User: Which surface of this cupin domain-containing protein from Pedobacter does the minibinder cover?

Target sequence: MTKQIKQNCGIHFKLTILTSLLLISINSIAQDKIIRKELLTADIGSRVIKKVDVKEIKFRPGQQTGLHRHPCPVISYIVSGAVLFQVEGDTLKTLKAGDVAFEPADKRIIRFDNASKTKPLVFIPYYLINNEKVLIEMLPLKPKE

Starting binder sequence: GEEEERERILRLIHQISFYILEVDLDEEQKERGLEVFRRLKAMRRKGGSAEEAERILNRFYREIEKEQ

In silico complex, binder last:
């Protein structure tokens, strides 16, 4: 009886030490300071991209875009502030500094609006261009006919 | 009603403001865009027609697209 109890205590102590060493090892790996954050993986299909145009755009508080679309894919990095973002068929999202928006070619963009009525929104769109001359088409909210 | 028309014109004002920010316009095109912007603002204040405001704006877009 006494040997069985001592042997079980030794096993629990060794398991506790092993578990603690594993936790310490996991924490040490996290402390390597190599942080990779996935922001976007977008399927743009079989497209020829001849140039990339990059802008920095600042929206005043309350600025809206209205319904629009792009003939080319657009990727936007949010520098500061927040955007109300919705592609047709998707749910509405609020994106903040450090987030990325993807606007697929020829999809209706329901919203790309400054989420704040008091603070500016700053973002950097990257246009993935082939031969397109006009990079945006503004759309009416109601059909003309 | 009249408030709905003013809100529709406001959305058109937002649209052209965004368009001018995003599209690479030369000085003459920017001047025409700013004139449209000012005209839509005046129409909103005076209770103008949102349908007419939209026609004015769409004409400007078509002009720019042909010139690009």
């Amino acid at each position: 009886m006494t040997k069985q109890i001592k042997q079980n205590c030794g096993i629990h102590f060794k398991l506790t030490i092993l578990t603690s060493l594993l936790l310490i090892s996991i924490n040490s790996i996290a402390q390597d300071k190599i942080i990779r954050k996935e922001l976007l993986t977008a399927d743009i299909g079989s497209r020829v991209i001849k140039k990339v145009d990059v802008k920095e755009i600042k929206f005043r508080p309350g600025q809206q875009t209205g319904l629009h679309r792009h003939p080319c894919p657009v990727i936007s990095y949010i520098v500061s502030g927040a955007v109300l973002f919705q592609v047709e068929g998707d749910t509405l999202k609020t994106l903040k500094a450090g987030d990325v928006a993807f606007e697929p070619a020829d999809k209706r963009i329901i919203r790309f609006d400054n989420a704040s009525k008091t603070k500016p929104l700053v973002f950097i769109p990257y246009y993935l261009i082939n031969n397109e001359k006009v990079l945006i088409e503004m759309l009416p909210l109601k059909p003309k006919e | 009603g009249e408030e709905e028309e003013r809100e529709r014109i406001l959305r058109l004002i937002h649209q052209i403001s965004f368009y001018i920010l995003e599209v690479d316009l030369d000085e003459e095109q920017k001047e025409r865009g700013l004139e449209v912007f000012r005209r839509l603002k005046a129409m909103r204040r005076k209770g103008g027609s949102a349908e007419e405001a939209e026609r004015i704006l769409n004409r400007f877009y078509r002009e720019i697209e042909k010139e690009q």

Advisor: It covers a strand and loop running from target Asp53 to His68, plus a largely hydrophobic stretch around target Ile136 and Met138. The binder meets these mainly with its first and third helices. Every structure and binding effect discussed here is a computational prediction, not a measurement.

User: Binder Ser17 hydrogen-bonds to target Gln63, and binder Tyr61 rests against target Met138. Comment on whether Ser17 to Glu with Tyr61 to Phe favours or disfavours binding.

Advisor: The pair favours predicted binding, and this design becomes the running best. Glu17 forms a salt bridge with target Arg60 and lies against Gln63, while Phe61 keeps the Met138 contact. The new charge pair is a plausible reason, but the swaps come together, so neither can take the credit.

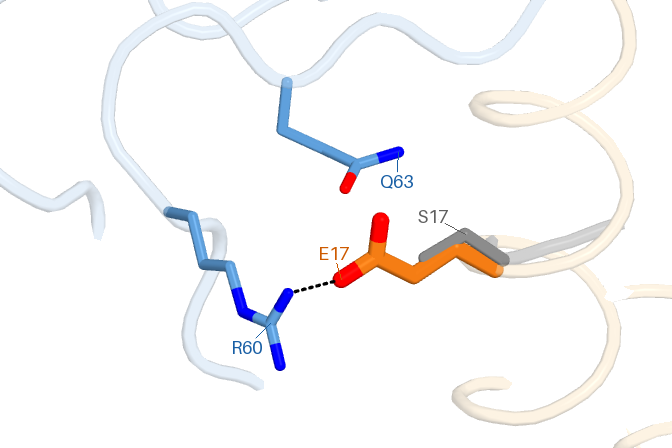
Ser17 to Glu beside Arg60 and Gln63, with the old side chain gray, the new one orange and target residues blue. Each close-up shows one of several predicted models, with close polar atoms joined by dashes; the description keeps to bonds found in a majority of the models.

User: Binder Phe18 nestles among target Phe59, Thr65, His68, Ile136 and Met138. Tell me if Phe18 to Ile compromises binding.

Advisor: Yes, predicted binding is severely compromised, and no reliable bound structure emerges. The shorter, branched isoleucine probably cannot fill the space a flat ring occupies.

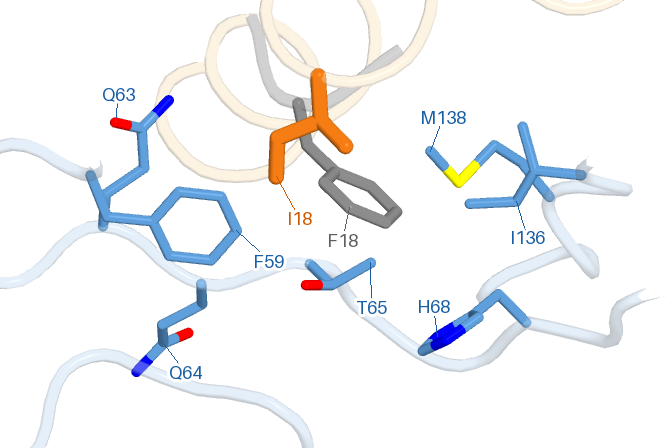
Phe18 to Ile, with target Phe59, Thr65, His68, Ile136 and Met138.

User: Binder Gln15 touches target Met138, and binder Leu21 touches target Ile57 and Phe59. What happens to binding with Gln15 to His plus Leu21 to Tyr?

Advisor: It likely goes down sharply, and the binder's placement becomes uncertain. Both swaps introduce rigid rings that may crowd the interface, though this design cannot separate their effects.

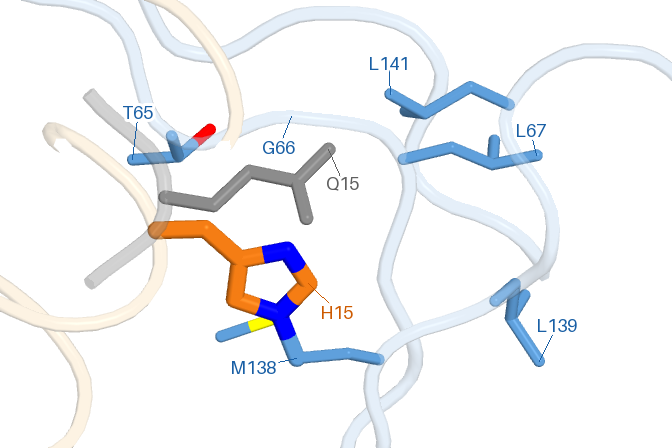
Gln15 to His, with target Thr65, Gly66, Leu67 and Met138.

User: Binder His14 lies against target Gln63 and Gln64, with a backbone hydrogen bond to Gln63 and another bond to the backbone of Gln64. Is His14 to Leu deleterious?

Advisor: Yes, it is predicted to be deleterious. Leu14 keeps the backbone bond to Gln63 and still touches Gln64, but the hydrogen bond to Gln64 disappears. Binder Phe18 also loses target His68, and binder Leu21 loses target Ile57. Leucine's side chain cannot hydrogen-bond, so histidine's polar ring probably helps seat the helix on this loop.

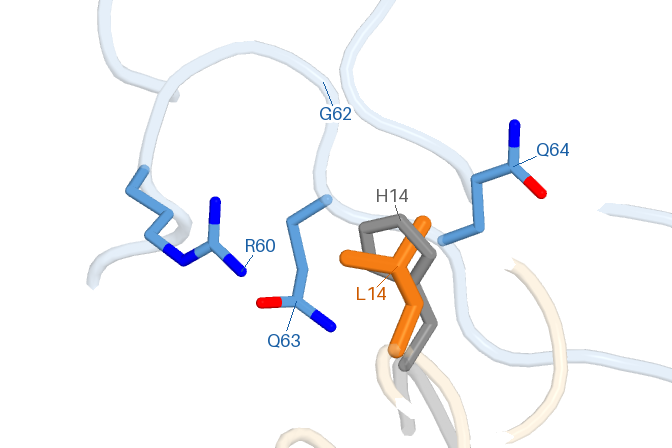
His14 to Leu, with target Arg60, Gly62, Gln63 and Gln64.

User: Binder Tyr19 leans on target Met138. How does Tyr19 to Met look for binding?

Advisor: Very poor: predicted binding deteriorates greatly, leaving no dependable model of the complex. That contact alone hardly explains so large a drop. The ring may also brace the binder's own helices.

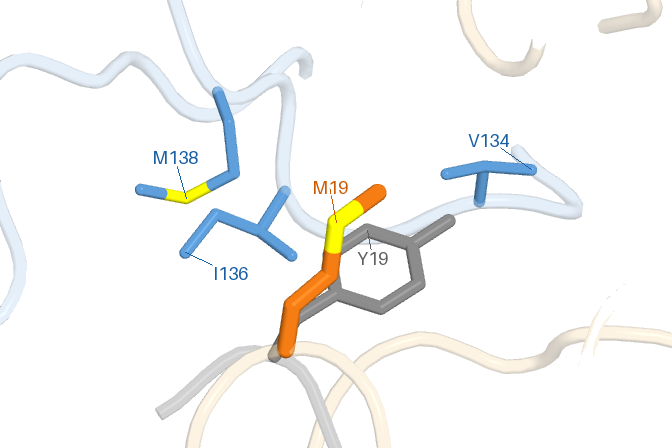
Tyr19 to Met, with target Val134, Ile136 and Met138.

User: Binder Asp24 forms a salt bridge with target Lys55 but sits near the like-charged Asp53. Binder Glu65 grazes target Val134 and Glu137. What is the net effect of Asp24 to His with Glu65 to Asp?

Advisor: A net loss in predicted binding. Neither new residue holds a lasting contact with the target. Binder Arg11 settles against target Gln64, while binder Leu21 loses target Ile57. The salt bridge may be worth more than the repulsion costs, but shortening residue 65 could also contribute.

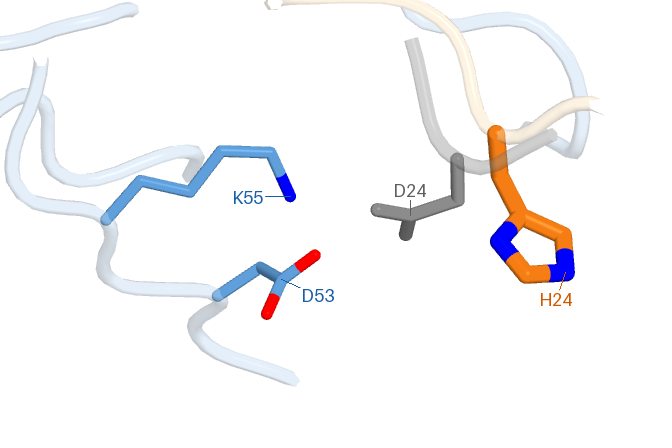
Asp24 to His, with target Asp53 and Lys55.

User: In the running best, binder Tyr19 meets target Met138, and binder Asp24 pairs with target Lys55. Does Tyr19 to Phe with Asp24 to Trp favour or disfavour binding?

Advisor: It strongly disfavours binding in the prediction, which finds no convincing arrangement of the chains. One swap removes a hydroxyl, and the other trades a salt bridge for a bulky ring. Either could be responsible, so a ring alone at position 19 is not shown to be enough.

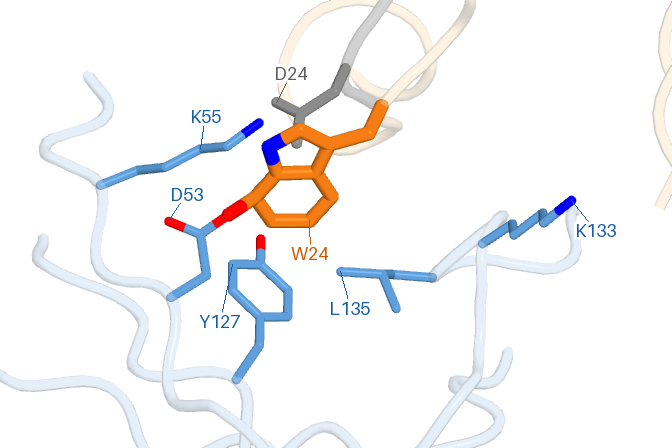
Asp24 to Trp, with target Asp53, Lys55, Tyr127, Lys133 and Leu135.

User: Binder Leu21 sits against target Ile57 and Phe59. Tell me if Leu21 to Phe compromises binding.

Advisor: Yes, modelled binding is badly compromised, with no trustworthy docked structure. Phenylalanine is still hydrophobic, so the trouble is probably size or shape against this strand. That also fits the earlier design carrying tyrosine here.

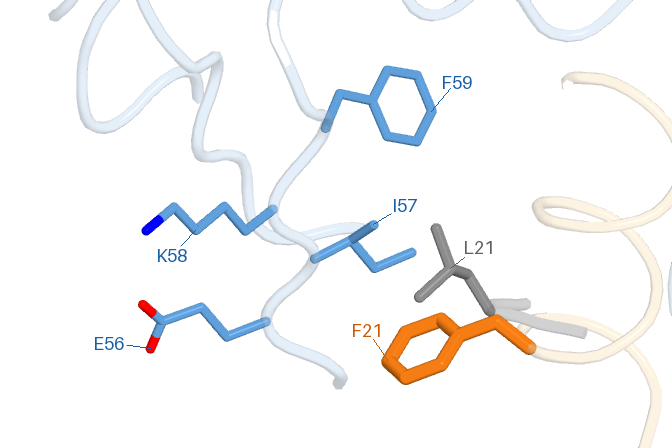
Leu21 to Phe, with target Glu56, Ile57, Lys58 and Phe59.

User: Binder Glu22 touches target Ile57 and hydrogen-bonds to target Tyr127. What happens to binding in the Glu22 to Ala variant?

Advisor: It likely goes up, and this design becomes the running best. Ala22 only brushes target Lys55, Ile57 and Ile136, and binder Gln68 leaves target Val134. The contacts do not explain the gain. Perhaps burying a charge among hydrophobic residues costs more than the hydrogen bond repays, and small, helix-friendly alanine fits more easily.

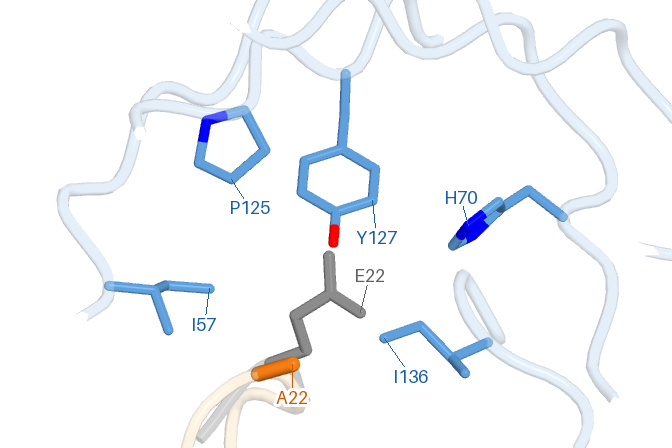
Glu22 to Ala, with target Ile57, His70, Tyr127 and Ile136.

User: Binder Asn58, on the third helix, just reaches target Pro140. Is Asn58 to Phe deleterious?

Advisor: No, it is predicted to be highly advantageous, and it joins the running best. Phe58 lies across target Met138, Leu139 and Pro140. A broad nonpolar ring probably covers hydrophobic surface that the small, polar asparagine leaves exposed.

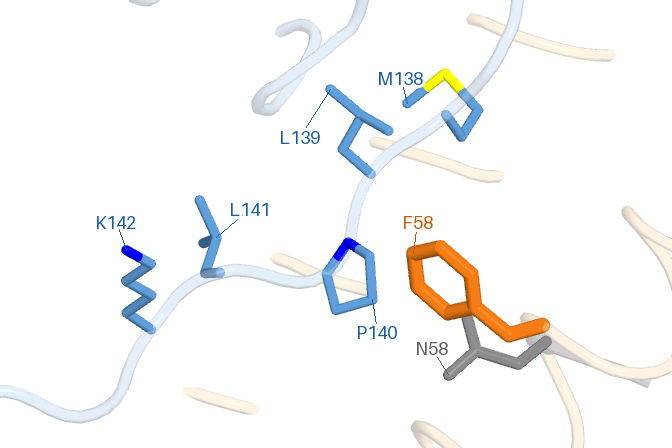
Asn58 to Phe, with target Met138, Leu139, Pro140 and Leu141.

User: Binder Glu17 holds the salt bridge with target Arg60. How does Glu17 to Pro look?

Advisor: Very poor, with a steep fall in predicted binding. Pro17 merely skims target Gln63, and the salt bridge is gone. Binder His14 loses its side-on contact with Gln63 and its bond to the Gln64 backbone, and binder Leu21 loses target Phe59. A new hydrogen bond from binder Glu54 to the target Leu141 backbone does not compensate. Proline lacks a backbone NH and probably distorts the helix.

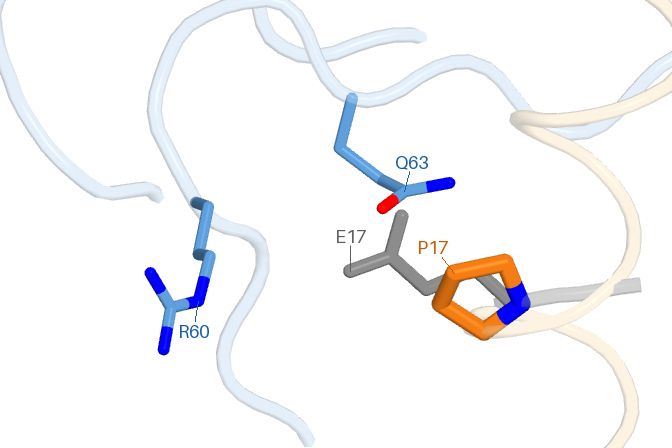
Glu17 to Pro, with target Arg60 and Gln63.

User: Binder Phe18 sits in the pocket between target Phe59 and Met138, and binder Phe58 covers target Met138 to Pro140. What is the net effect of Phe18 to Asn with Phe58 to Tyr?

Advisor: A large net loss in computed binding, with no credible complex. Putting a small polar group in the pocket is the likelier cause, given the isoleucine result, but tyrosine at 58 cannot be judged separately.

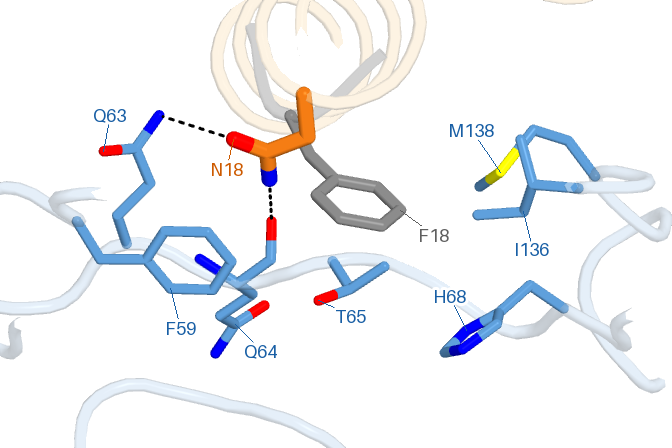
Phe18 to Asn, with target Phe59, Thr65, His68, Ile136 and Met138.

User: With binder Phe58 spanning target Met138, Leu139 and Pro140, comment on whether Phe58 to Met favours or disfavours binding.

Advisor: It disfavours predicted binding. Met58 retains Leu139 and Pro140 but no longer reaches Met138, although binder Glu54 gains a hydrogen bond to the target Leu141 backbone. A narrow, flexible chain seems to cover this patch less well than a ring.

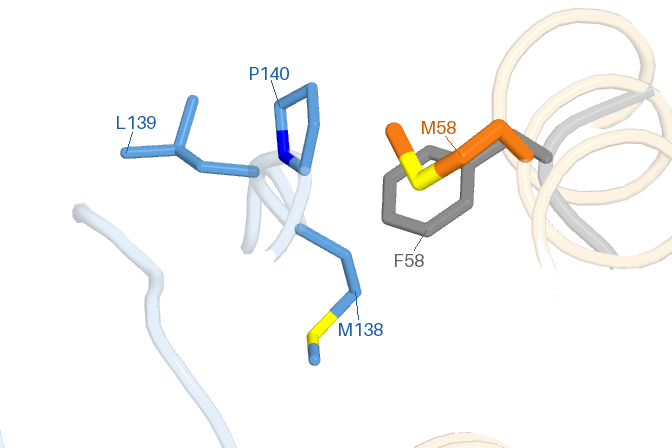
Phe58 to Met, with target Met138, Leu139 and Pro140.

User: Binder Phe18 and Val23 both touch target Ile136, with Phe18 also meeting the rest of its pocket. Do Phe18 to Lys and Val23 to Met together compromise binding?

Advisor: Yes, heavily, according to the prediction, and the binder finds no well-defined position. Burying lysine's charge in a largely nonpolar pocket is probably costly. The share due to Met23 is unknown.

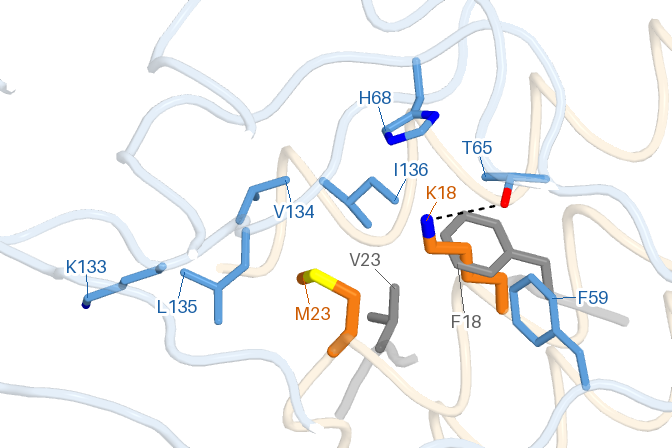
Phe18 to Lys and Val23 to Met, with target Phe59, Thr65, His68, Val134 and Ile136.

User: Binder Ala22 lightly touches target Lys55, Ile57 and Ile136. What happens to binding with Ala22 to Phe?

Advisor: It likely goes down a long way. Phe22 does contact target Tyr127, Leu135 and Ile136. However, binder His14 loses its bond to the target Gln64 backbone, binder Phe18 loses target His68, and binder Val23 loses target Ile136. The ring probably wedges the helix out of place, consistent with alanine outperforming glutamate here.

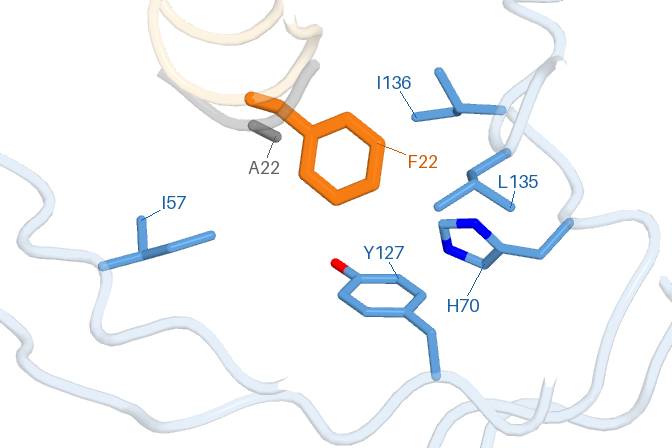
Ala22 to Phe, with target Ile57, His70, Tyr127, Leu135 and Ile136.

User: Binder Phe18 is surrounded by target Phe59, Thr65, His68, Ile136 and Met138. Is Phe18 to Met deleterious?

Advisor: Yes, it is predicted to be severely deleterious. Met18 keeps those neighbours except His68, while target Ile136 gains contact with binder Tyr19 and loses binder Val23. Together with the isoleucine result, this suggests that hydrophobicity is not enough and the pocket prefers a flat aromatic ring.

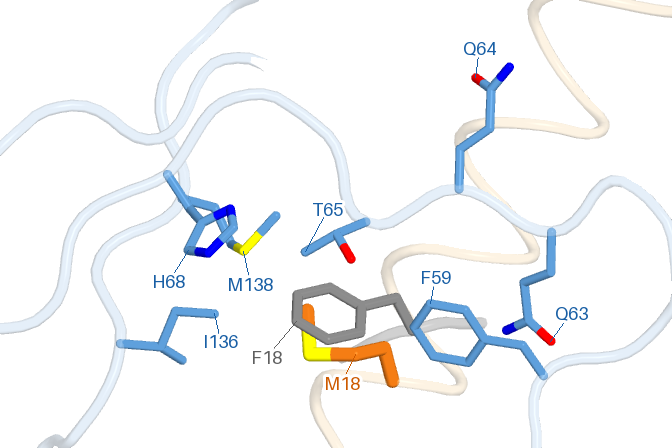
Phe18 to Met, with target Phe59, Thr65, His68, Ile136 and Met138.

User: Binder Leu21 rests on target Phe59, and binder Phe61 on target Met138. How does Leu21 to Ala with Phe61 to Tyr look?

Advisor: Poor: modelled binding deteriorates. Ala21 makes no persistent target contact, while Tyr61 still meets Met138. Binder Phe18 loses target His68, and binder Glu65 loses target Val134. Alanine is probably too short to reach Phe59, but the restored hydroxyl at 61 may also matter.

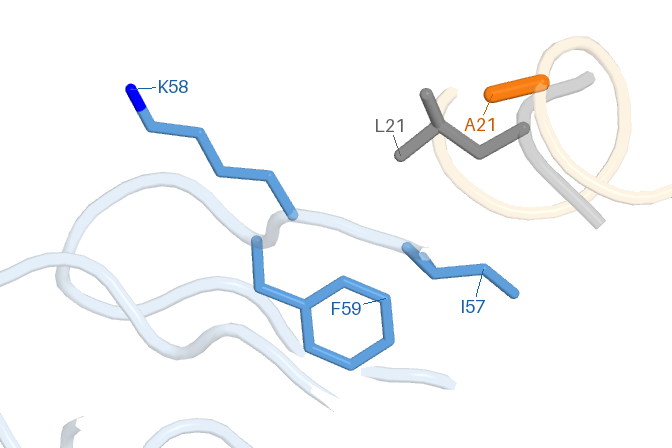
Leu21 to Ala, with target Ile57, Lys58 and Phe59.

User: Binder Arg11 makes only glancing contact with target Gln64. What is the net effect of Arg11 to Met?

Advisor: Essentially no net effect is predicted, so the running best stays as it is. Met11 sits more fully against Gln64, but this contact at the rim probably contributes little.

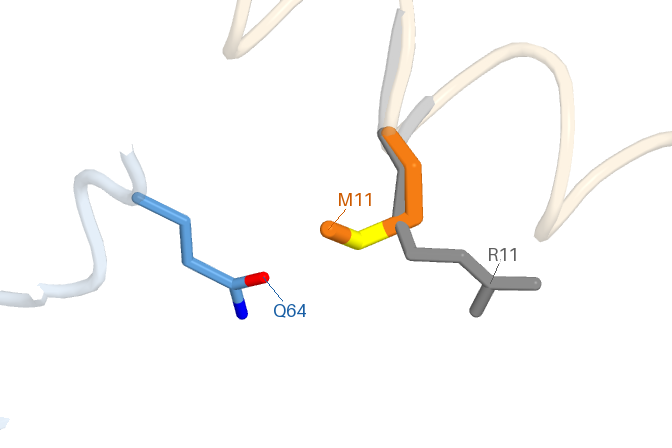
Arg11 to Met, with target Gln64.

User: Which design is best overall, and what does this target want from a binder?

Advisor: The best carries Ser17 to Glu, Glu22 to Ala, Asn58 to Phe and Tyr61 to Phe. It is predicted to bind far better than the starting design, with a confidently modelled interface.

Final binder sequence: GEEEERERILRLIHQIEFYILAVDLDEEQKERGLEVFRRLKAMRRKGGSAEEAERILFRFFREIEKEQ

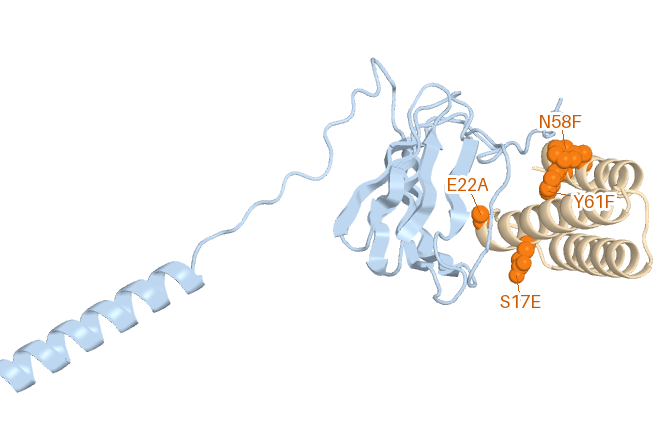
The whole final complex, with the target pale blue, the binder pale orange and side chains that differ from the start as orange spheres.

The predictions favour a hydrophobic centre built on binder Phe18, in the pocket by target Phe59, His68 and Ile136, and binder Phe58, across target Met138 to Pro140. Binder Tyr19 and Phe61 add rings against target Met138. Shape matters alongside them: binder position 21 suits a medium-sized leucine, and position 22 a small alanine.

Around that centre, the predictions favour binder His14 for hydrogen bonding to the target's Gln63 and Gln64 loop. The best design also has acidic residues at binder positions 17 and 24, facing target Arg60 and Lys55, though the value of each salt bridge is not isolated. Binder position 11 accepts either arginine or methionine.

The predictions argue against giving up the rings at binder positions 18, 19 and 58, forcing bulky rings into 21 or 22, replacing His14 with a nonpolar side chain, or putting proline in the first helix at 17.